# Nanobody mutations at an interface with ThiS

Our target was the thiamine biosynthesis protein ThiS from Anaerolinea: MEKPTITIRLRDQKYTIQGASTVREALEILQIPPELFLVVRNGELLDGETPLNDGDFLQLVGAISGGSAK

Our starting nanobody, numbered sequentially along its chain, was: EVQLVESGGGLVQPGRSLTLSCAASGFTVSDYIMGWYRQAPGKQRELVAAIGGTATQYADSVKGRFTISRDNAKNSIYLQMNSLRPEDTALYYCARIDILPNSGPKLYWGQGTQVTVSS

Modelled complex:
């Protein structure tokens, strides 16, 4: 069985990882605390149990905003 | 023009419930990831809940107590807050979270609605 290859964007960085079958597994491989980020694919919010496909592109959105801008 | 207007804040006793509303204009809420953030005095604005497509996410501190929902007919999102605690006291903001293909996300904010939980 082929392992999926996925791309994850975190801010200005992109990571390519293999072997993650779910969102949770992808975050574990990158050692990213899941409570600190929202995970998005194609504009859709994913949960940790969402299955991943080869070629998926995920974007991470930080749960903490950096300011009180108006 | 993107506009988000929060309402429903107020002063409530600990253990009580409150429902926040966010009316959106200039875009369709079901097309975007939407969220509620909050900011207590002296702290950074933090995510409370998010909704997008069929998924929702919650901050650990509010899981089991708060529920985010969306009403597409009213182009609005809501935050049901149960079992309120003094530490939930904050200015609550509705946000639209834009995912940009070549950069980090961009957030659009409302003006906020104050929630105060006190005896």
């Amino acid at each position: 069985m082929e392992k999926p290859t996925i791309t994850i964007r975190l801010r200005d960085q992109k990571y390519t990882i293999q072997g993650a079958s779910t969102v949770r597994e992808a975050l574990e491989i990158l050692q990213i605390p899941p409570e600190l980020f929202l995970v998005v694919r194609n504009g859709e919010l994913l949960d940790g149990e969402t299955p991943l496909n080869d070629g998926d592109f995920l974007q991470l959105v930080g749960a903490i905003s950096g300011g009180s801008a108006k | 023009e993107v506009q988000l207007v929060e309402s429903g804040g107020g002063l409530v006793q600990p253990g009580r419930s409150l429902t926040l509303s966010c009316a959106a204009s200039g875009f369709t809420v079901s097309d975007y990831i939407m969220g509620w953030y909050r900011q207590a005095p002296g702290k950074q604005r933090e995510l409370v809940a998010a909704i997008g497509g069929t998924a929702t996410q919650y901050a650990d501190s509010v899981k089991g107590r708060f529920t985010i929902s969306r009403d597409n007919a009213k182009n609005s999102i809501y935050l049901q807050m149960n079992s309120l605690r003094p530490e939930d006291t904050a200015l609550y903001y509705c946000a639209r979270i834009d995912i940009l293909p070549n950069s980090g996300p961009k957030l659009y904010w409302g003006q906020g609605t104050q929630v105060t939980v006190s005896s």

Every structure and outcome here came from computational prediction, and none was measured at the bench.

## I97Y

We began in the binder's CDR3 loop with I97Y, replacing an isoleucine that only grazed the target's Leu38 and Val61. The mutation was predicted to be harmless but brought no gain, so the starting sequence remained the working design.

The tyrosine did settle against both hydrophobic residues. There seemed to be room for a ring here, although filling that room was not enough to improve the design.

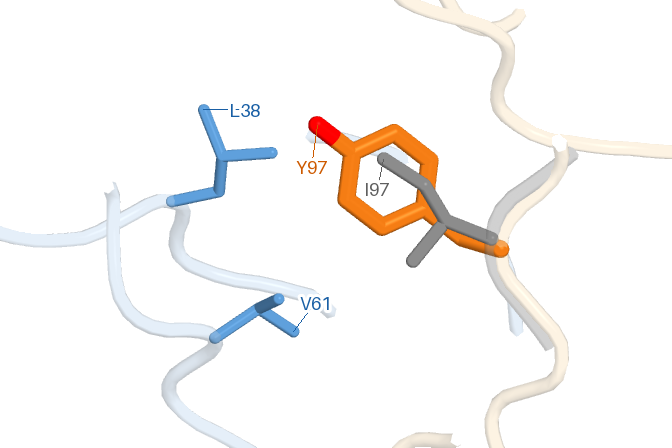
I97Y beside the target's Leu38 and Val61, with the old side chain in gray, the new one in orange and target residues in blue. Throughout, dashed lines are the polar contacts of just the one model drawn; some don't hold up in repeat predictions, and the text doesn't count them.

## P101E and G104D

This step put two acidic residues into CDR3. The backbone of Pro101 had been hydrogen-bonded to the target's Arg9, while Gly104 had no lasting partner. Together, the mutations were predicted to be neutral, and we left them behind.

Glu101 made no consistent contact, and Asp104 merely brushed the target's Arg9, Arg11 and Asp12. Acids can pair with arginines, but being nearby did not produce a salt bridge here.

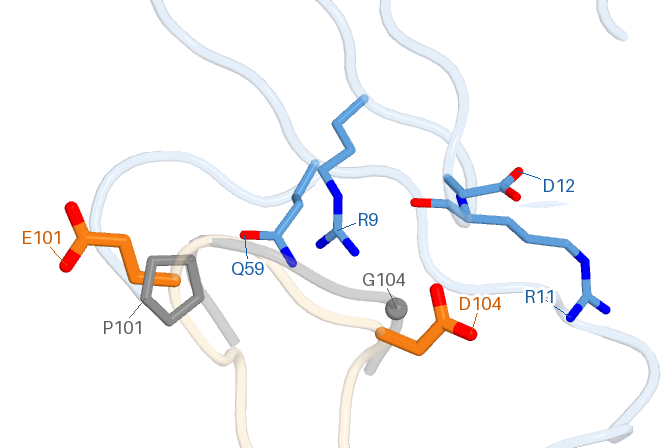
P101E and G104D, with the target's Arg9, Arg11, Asp12 and Gln59.

## Q57T

Over in CDR2, Q57T shortened a glutamine that rested on the target's Leu38. The predicted effect was harmless, with no advantage, and Gln57 stayed.

The threonine variant could not be placed reliably on the target, however. That left us without contacts to explain the result, and with reason to read it cautiously.

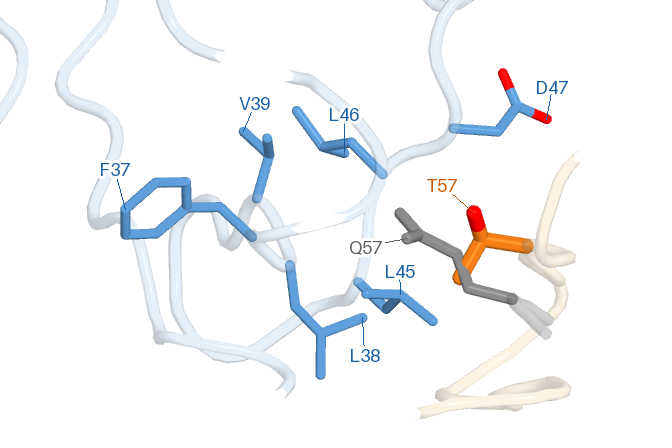
Q57T among the target's Phe37, Leu38, Val39, Leu45, Leu46 and Asp47.

## P101D

What about a single acid at binder position 101? P101D replaced the proline whose backbone bonded to the target's Arg9. It was predicted to make no real difference and was not kept.

Aspartate made the same backbone hydrogen bond and added no salt bridge. The bond apparently did not require proline's ring.

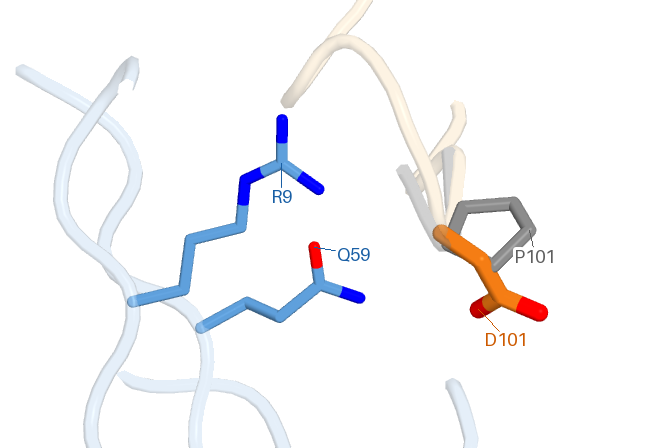
P101D near the target's Arg9 and Gln59.

## L100T

One residue earlier in CDR3, Leu100 used its backbone to hydrogen-bond to the target's Gln59. Exchanging it for the smaller, polar threonine was predicted to be neither helpful nor harmful, so the working design kept leucine.

Thr100 had only glancing contact with the target's Arg9 and Gln59. At this stage, little seemed to depend on either the leucine side chain or that bond.

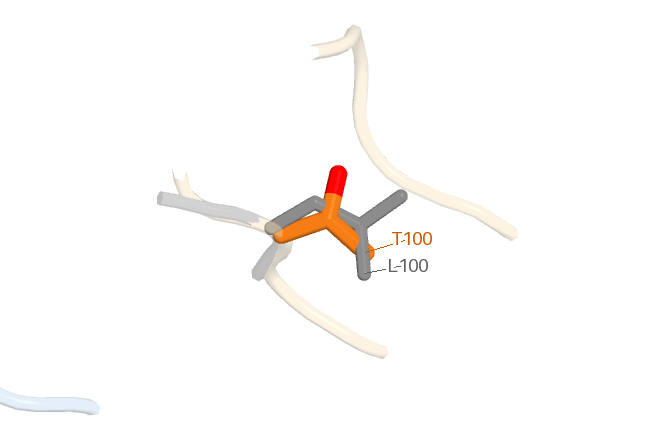
L100T, with no target residue close enough to be drawn.

## G53R

G53R placed a long, positively charged side chain in CDR2, where glycine had made no regular contact with the target. This mutation was predicted to be helpful, and it entered the working design.

Arg53 lay against Glu44, in a loop of the target, and formed a salt bridge with it. The likely explanation was that an idle position now reached a complementary charge, without giving up an existing contact.

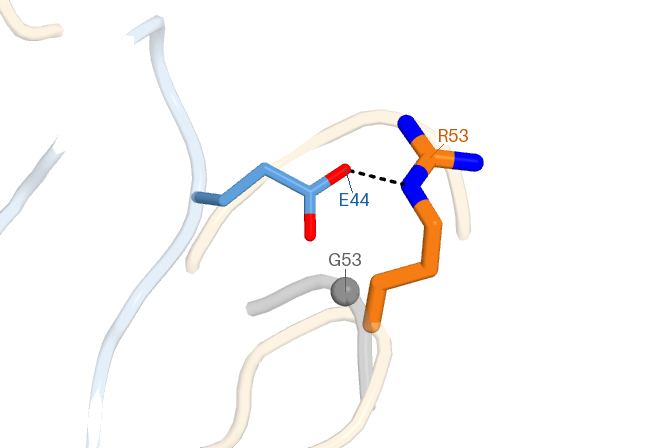
G53R and the target's Glu44.

## L107Y

With Arg53 in place, we came to L107Y, near the end of CDR3, where leucine had no persistent partner on the target. The predictions counted the tyrosine as helpful, and we carried it forward.

Tyr107 packed against the target's Ser65, and so now did the binder's framework residue Tyr37. Farther away, the binder's Ala55 picked up the target's Asp47, and its Ile99 picked up the target's Val61. A broad ring with a polar tip plausibly suited the small, polar serine, and the distant contacts suggested that the whole nanobody sat more snugly.

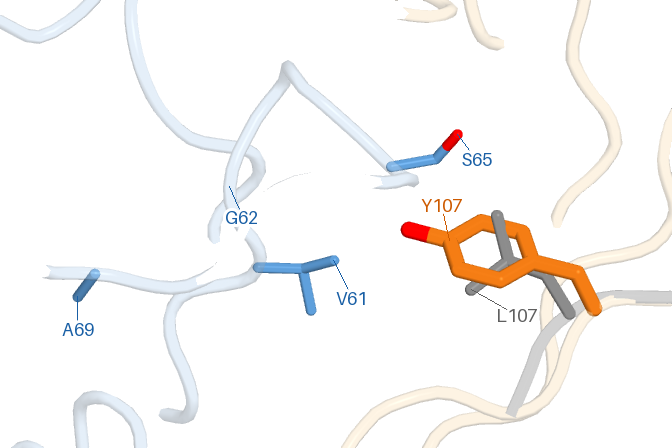
L107Y with the target's Val61, Gly62, Ser65 and Ala69.

## L100T alongside Arg53 and Tyr107

L100T then returned in this new setting, where the backbone of Leu100 still bonded to the target's Gln59. Once again it was predicted to be harmless without being an improvement, and we did not keep it.

This time threonine preserved the bond. Similar outcomes in two backgrounds suggested that leucine's hydrophobic bulk contributed little here.

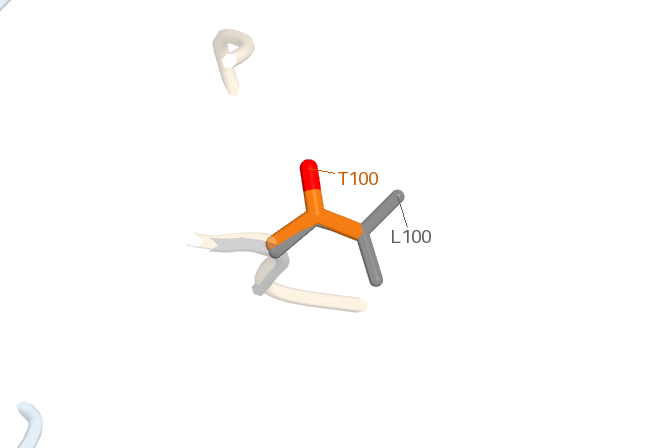
L100T in the binder carrying Arg53 and Tyr107, with no target residue near enough to show.

## G52T and I99Q

Here two loops changed together. In CDR2, Gly52 had just skimmed the target's Leu45; in CDR3, Ile99 had nestled against the target's strand residues Val40, Gln59 and Val61. The pair was predicted to be very harmful, and the working design stood.

No dependable binding arrangement emerged. Threonine may have crowded the target's Leu45, or the polar glutamine may have been a poor match for the two valines. This step alone could not separate those possibilities.

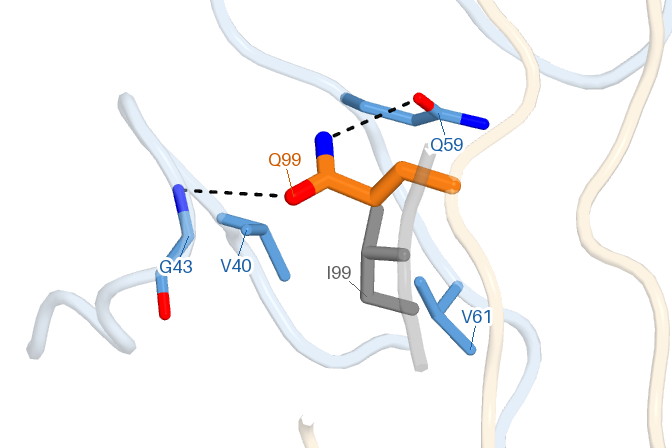
I99Q, one of the paired mutations, with the target's Val40, Gly43, Gln59 and Val61.

## P101G

P101G swapped the most constrained residue for the most flexible. In the working design, Pro101 now only lightly touched the target's Arg9 and Gln59. The prediction was essentially unchanged, so proline stayed.

The backbone hydrogen bond to the target's Gln59 passed from the binder's Leu100 to Gly101, and the backbone of neighboring Asn102 gained one to the target's Arg9. This part of the loop seemed able to rearrange its bonds at little cost or benefit.

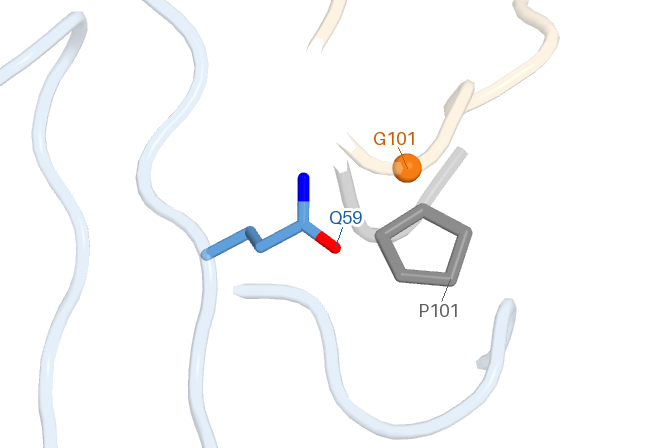
P101G beside the target's Gln59.

## G52I

Next, Gly52 changed on its own. G52I put a branched, hydrophobic side chain where the binder had made faint contact with the target's Leu45. The mutation was predicted to be severely harmful and was discarded.

The complex had no trustworthy geometry to inspect. Isoleucine beside leucine might sound like a natural match, but a lightly touching glycine need not have space around it, and crowding was a plausible cause.

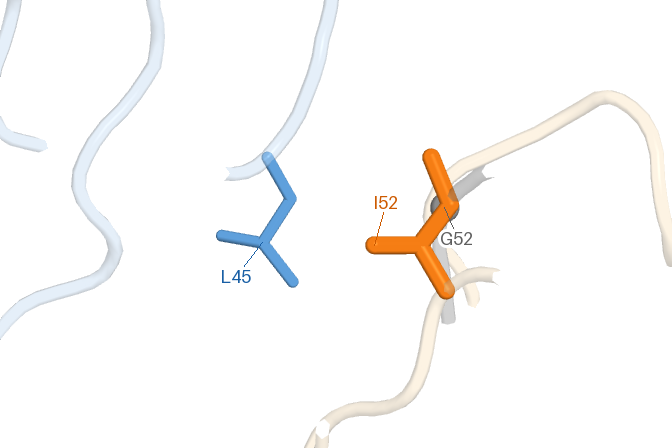
G52I next to the target's Leu45.

## G52N

G52N offered a polar amide at the same CDR2 position, again replacing the glycine that skimmed the target's Leu45. Asparagine, too, was predicted to be very harmful, and we kept glycine.

Again the binder found no convincing placement. With hydrophobic and polar replacements faring alike, the trouble probably lay in having a side chain at all, whether through lack of room or through a backbone shape that glycine adopts more easily.

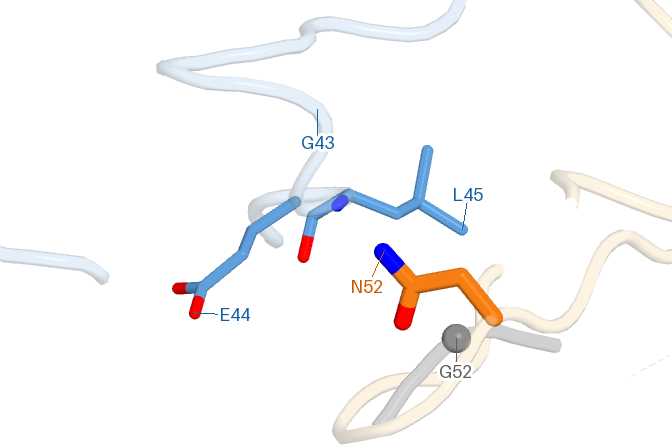
G52N with the target's Gly43, Glu44 and Leu45.

## I99V and L100P

This step altered two CDR3 neighbors. Ile99 had packed against the target's Val40, Gln59 and Val61, and the backbone of Leu100 had bonded to that same glutamine. The combination was predicted to be helpful, and both mutations joined the working design.

Val99 and Pro100 kept those contacts. Elsewhere, the binder's framework Arg45 gained a further hydrogen bond to the target's Ser65, and the binder's Arg53 renewed its packing against the target's Glu44. Valine may have fitted the patch more neatly, or proline may have stiffened the loop in a useful shape. Because they arrived together, neither could claim the credit.

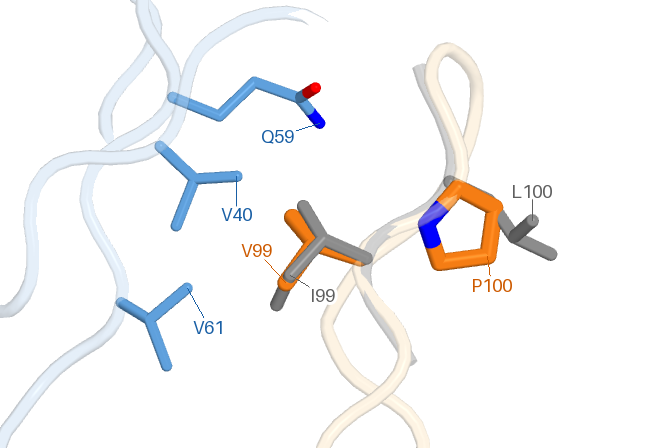
I99V and L100P with the target's Val40, Gln59 and Val61.

## V99I and Y107F

Two small chemical changes followed. V99I restored a carbon to the residue lying on the target's Val40, Gln59 and Val61, while Y107F removed the hydroxyl from the ring on the target's Ser65. Their predicted effect was strongly harmful, and neither was retained.

Ile99 touched the same partners, but Phe107 left the target's Ser65 and only grazed its Val61. The binder's Tyr37 also lost that serine, and its Arg45 lost the additional hydrogen bond. Since isoleucine had served in earlier working designs, suspicion fell on the missing hydroxyl. Still, we had no variant with Y107F alone, and isoleucine might have behaved differently beside Pro100.

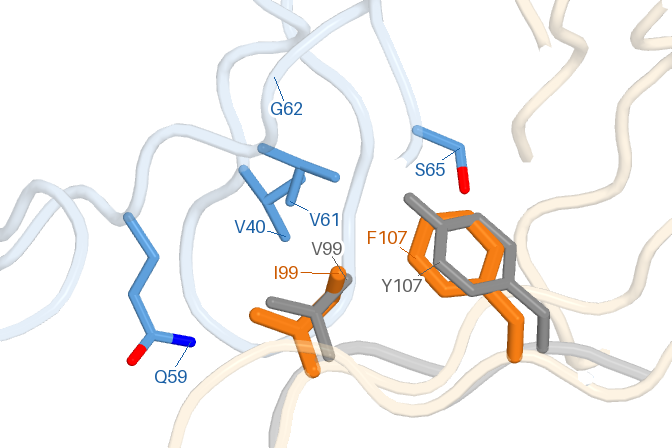
V99I and Y107F with the target's Val40, Gln59, Val61, Gly62 and Ser65.

## V99R

V99R brought a long, charged side chain to the spot where valine met the target's Val40, Gln59 and Val61. It was predicted to be highly harmful, so Val99 remained.

Arginine kept those neighbors and even hydrogen-bonded to the backbone of the target's Leu60. But its positive charge came close to the target's Arg9, and the binder's Arg45 lost its extra bond to the target's Ser65. Repulsion, together with the cost of putting a charge on a largely hydrophobic patch, probably outweighed the new bond.

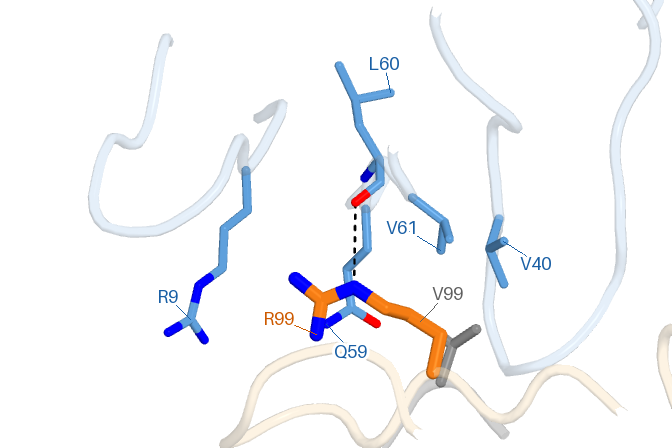
V99R among the target's Arg9, Val40, Gln59, Leu60 and Val61.

## A55V and S103W

Both mutations in this step added bulk. Ala55 in CDR2 had rested on the target's Leu45, Leu46 and Asp47, while Ser103 in CDR3 had brushed the target's Arg9 and Gln59. The pair was predicted to be harmless but no better, and the working design did not change.

Val55 kept alanine's partners, and Trp103 made backbone hydrogen bonds to the two residues serine had brushed. Both sites appeared to have spare room, though the contacts did not explain why the added bonds brought no net gain.

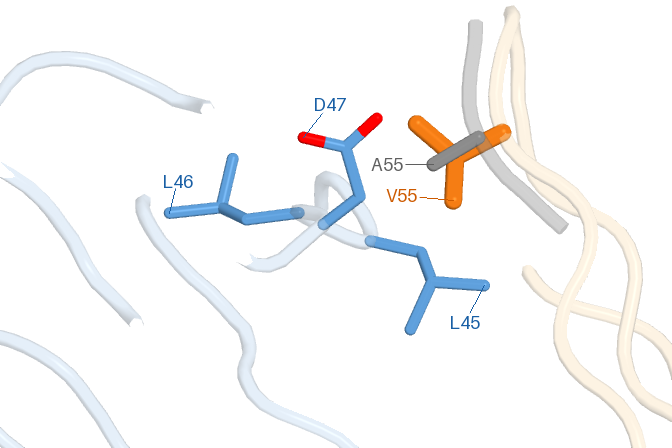
A55V, one of the paired mutations, with the target's Leu45, Leu46 and Asp47.

## G52D

G52D introduced a short, acidic side chain in place of the CDR2 glycine that lightly touched the target's Leu45. The predictions marked it as very harmful, and it was set aside.

Asp52 packed against that leucine and hydrogen-bonded to its backbone. The binder's Gln57 also reached the leucine, and its Val99 gained a backbone bond to the target's Gln59. In exchange, the binder's Ile33 and Arg53 stopped packing on the target's Leu45 and Glu44, respectively, and its Arg45 lost the extra bond to the target's Ser65. Making room for a side chain seemed to shift the binder away from more valuable contacts, in keeping with the other replacements of Gly52.

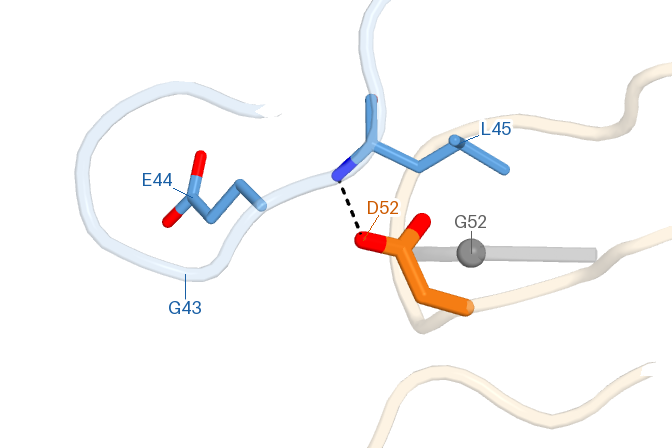
G52D with the target's Gly43, Glu44 and Leu45.

## G53R, I99V, L100P and L107Y together

The best design in the series carried these four mutations and was predicted to be far better than the start, with a confidently modelled interface.

Its sequence was: EVQLVESGGGLVQPGRSLTLSCAASGFTVSDYIMGWYRQAPGKQRELVAAIGRTATQYADSVKGRFTISRDNAKNSIYLQMNSLRPEDTALYYCARIDVPPNSGPKYYWGQGTQVTVSS

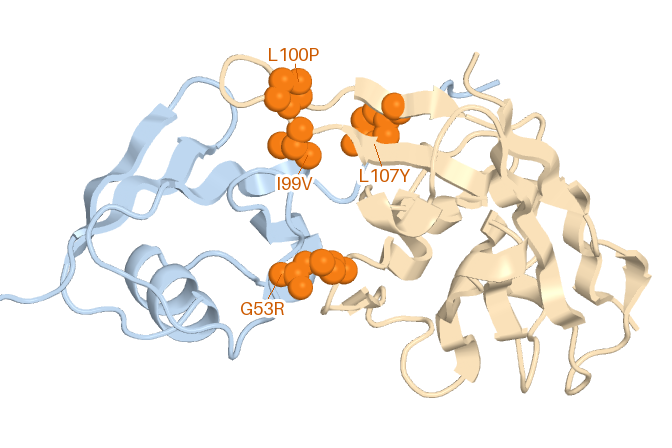
The whole complex, with ThiS in pale blue, the nanobody in pale orange and the side chains from G53R, I99V, L100P and L107Y as orange spheres.

So what did ThiS want from a binder? The predictions favored hydrophobic cover for its strands and the adjoining loop. The binder's Leu47 and Ala50, joined by Gln57, lay on the target's Leu38; its Ile33 spanned the target's Val40 and Leu45; and its Ala55 met the target's Leu45 through Asp47. A compact, nonpolar Val99 covered the target's Val40 and Val61, with Pro105 also on the latter. Val99 was favored in combination with Pro100, whose backbone bonded to the target's Gln59.

Around that center, the predictions favored a positive side chain at binder position 53, facing the target's Glu44, and tyrosine at 107, facing the target's Ser65. The nanobody's framework shared the work, with Tyr37, Gln44, Arg45, Leu47 and Trp109 holding the target's Ala63 through Ser65 by packing and backbone hydrogen bonds.

The mutations tried at binder positions 55, 97, 101, 103 and 104 changed little, even when they added contacts. What the predictions argued against was replacing Gly52, putting a positive charge at 99 near the target's Arg9, and removing the hydroxyl of Tyr107, at least when isoleucine also returned to 99.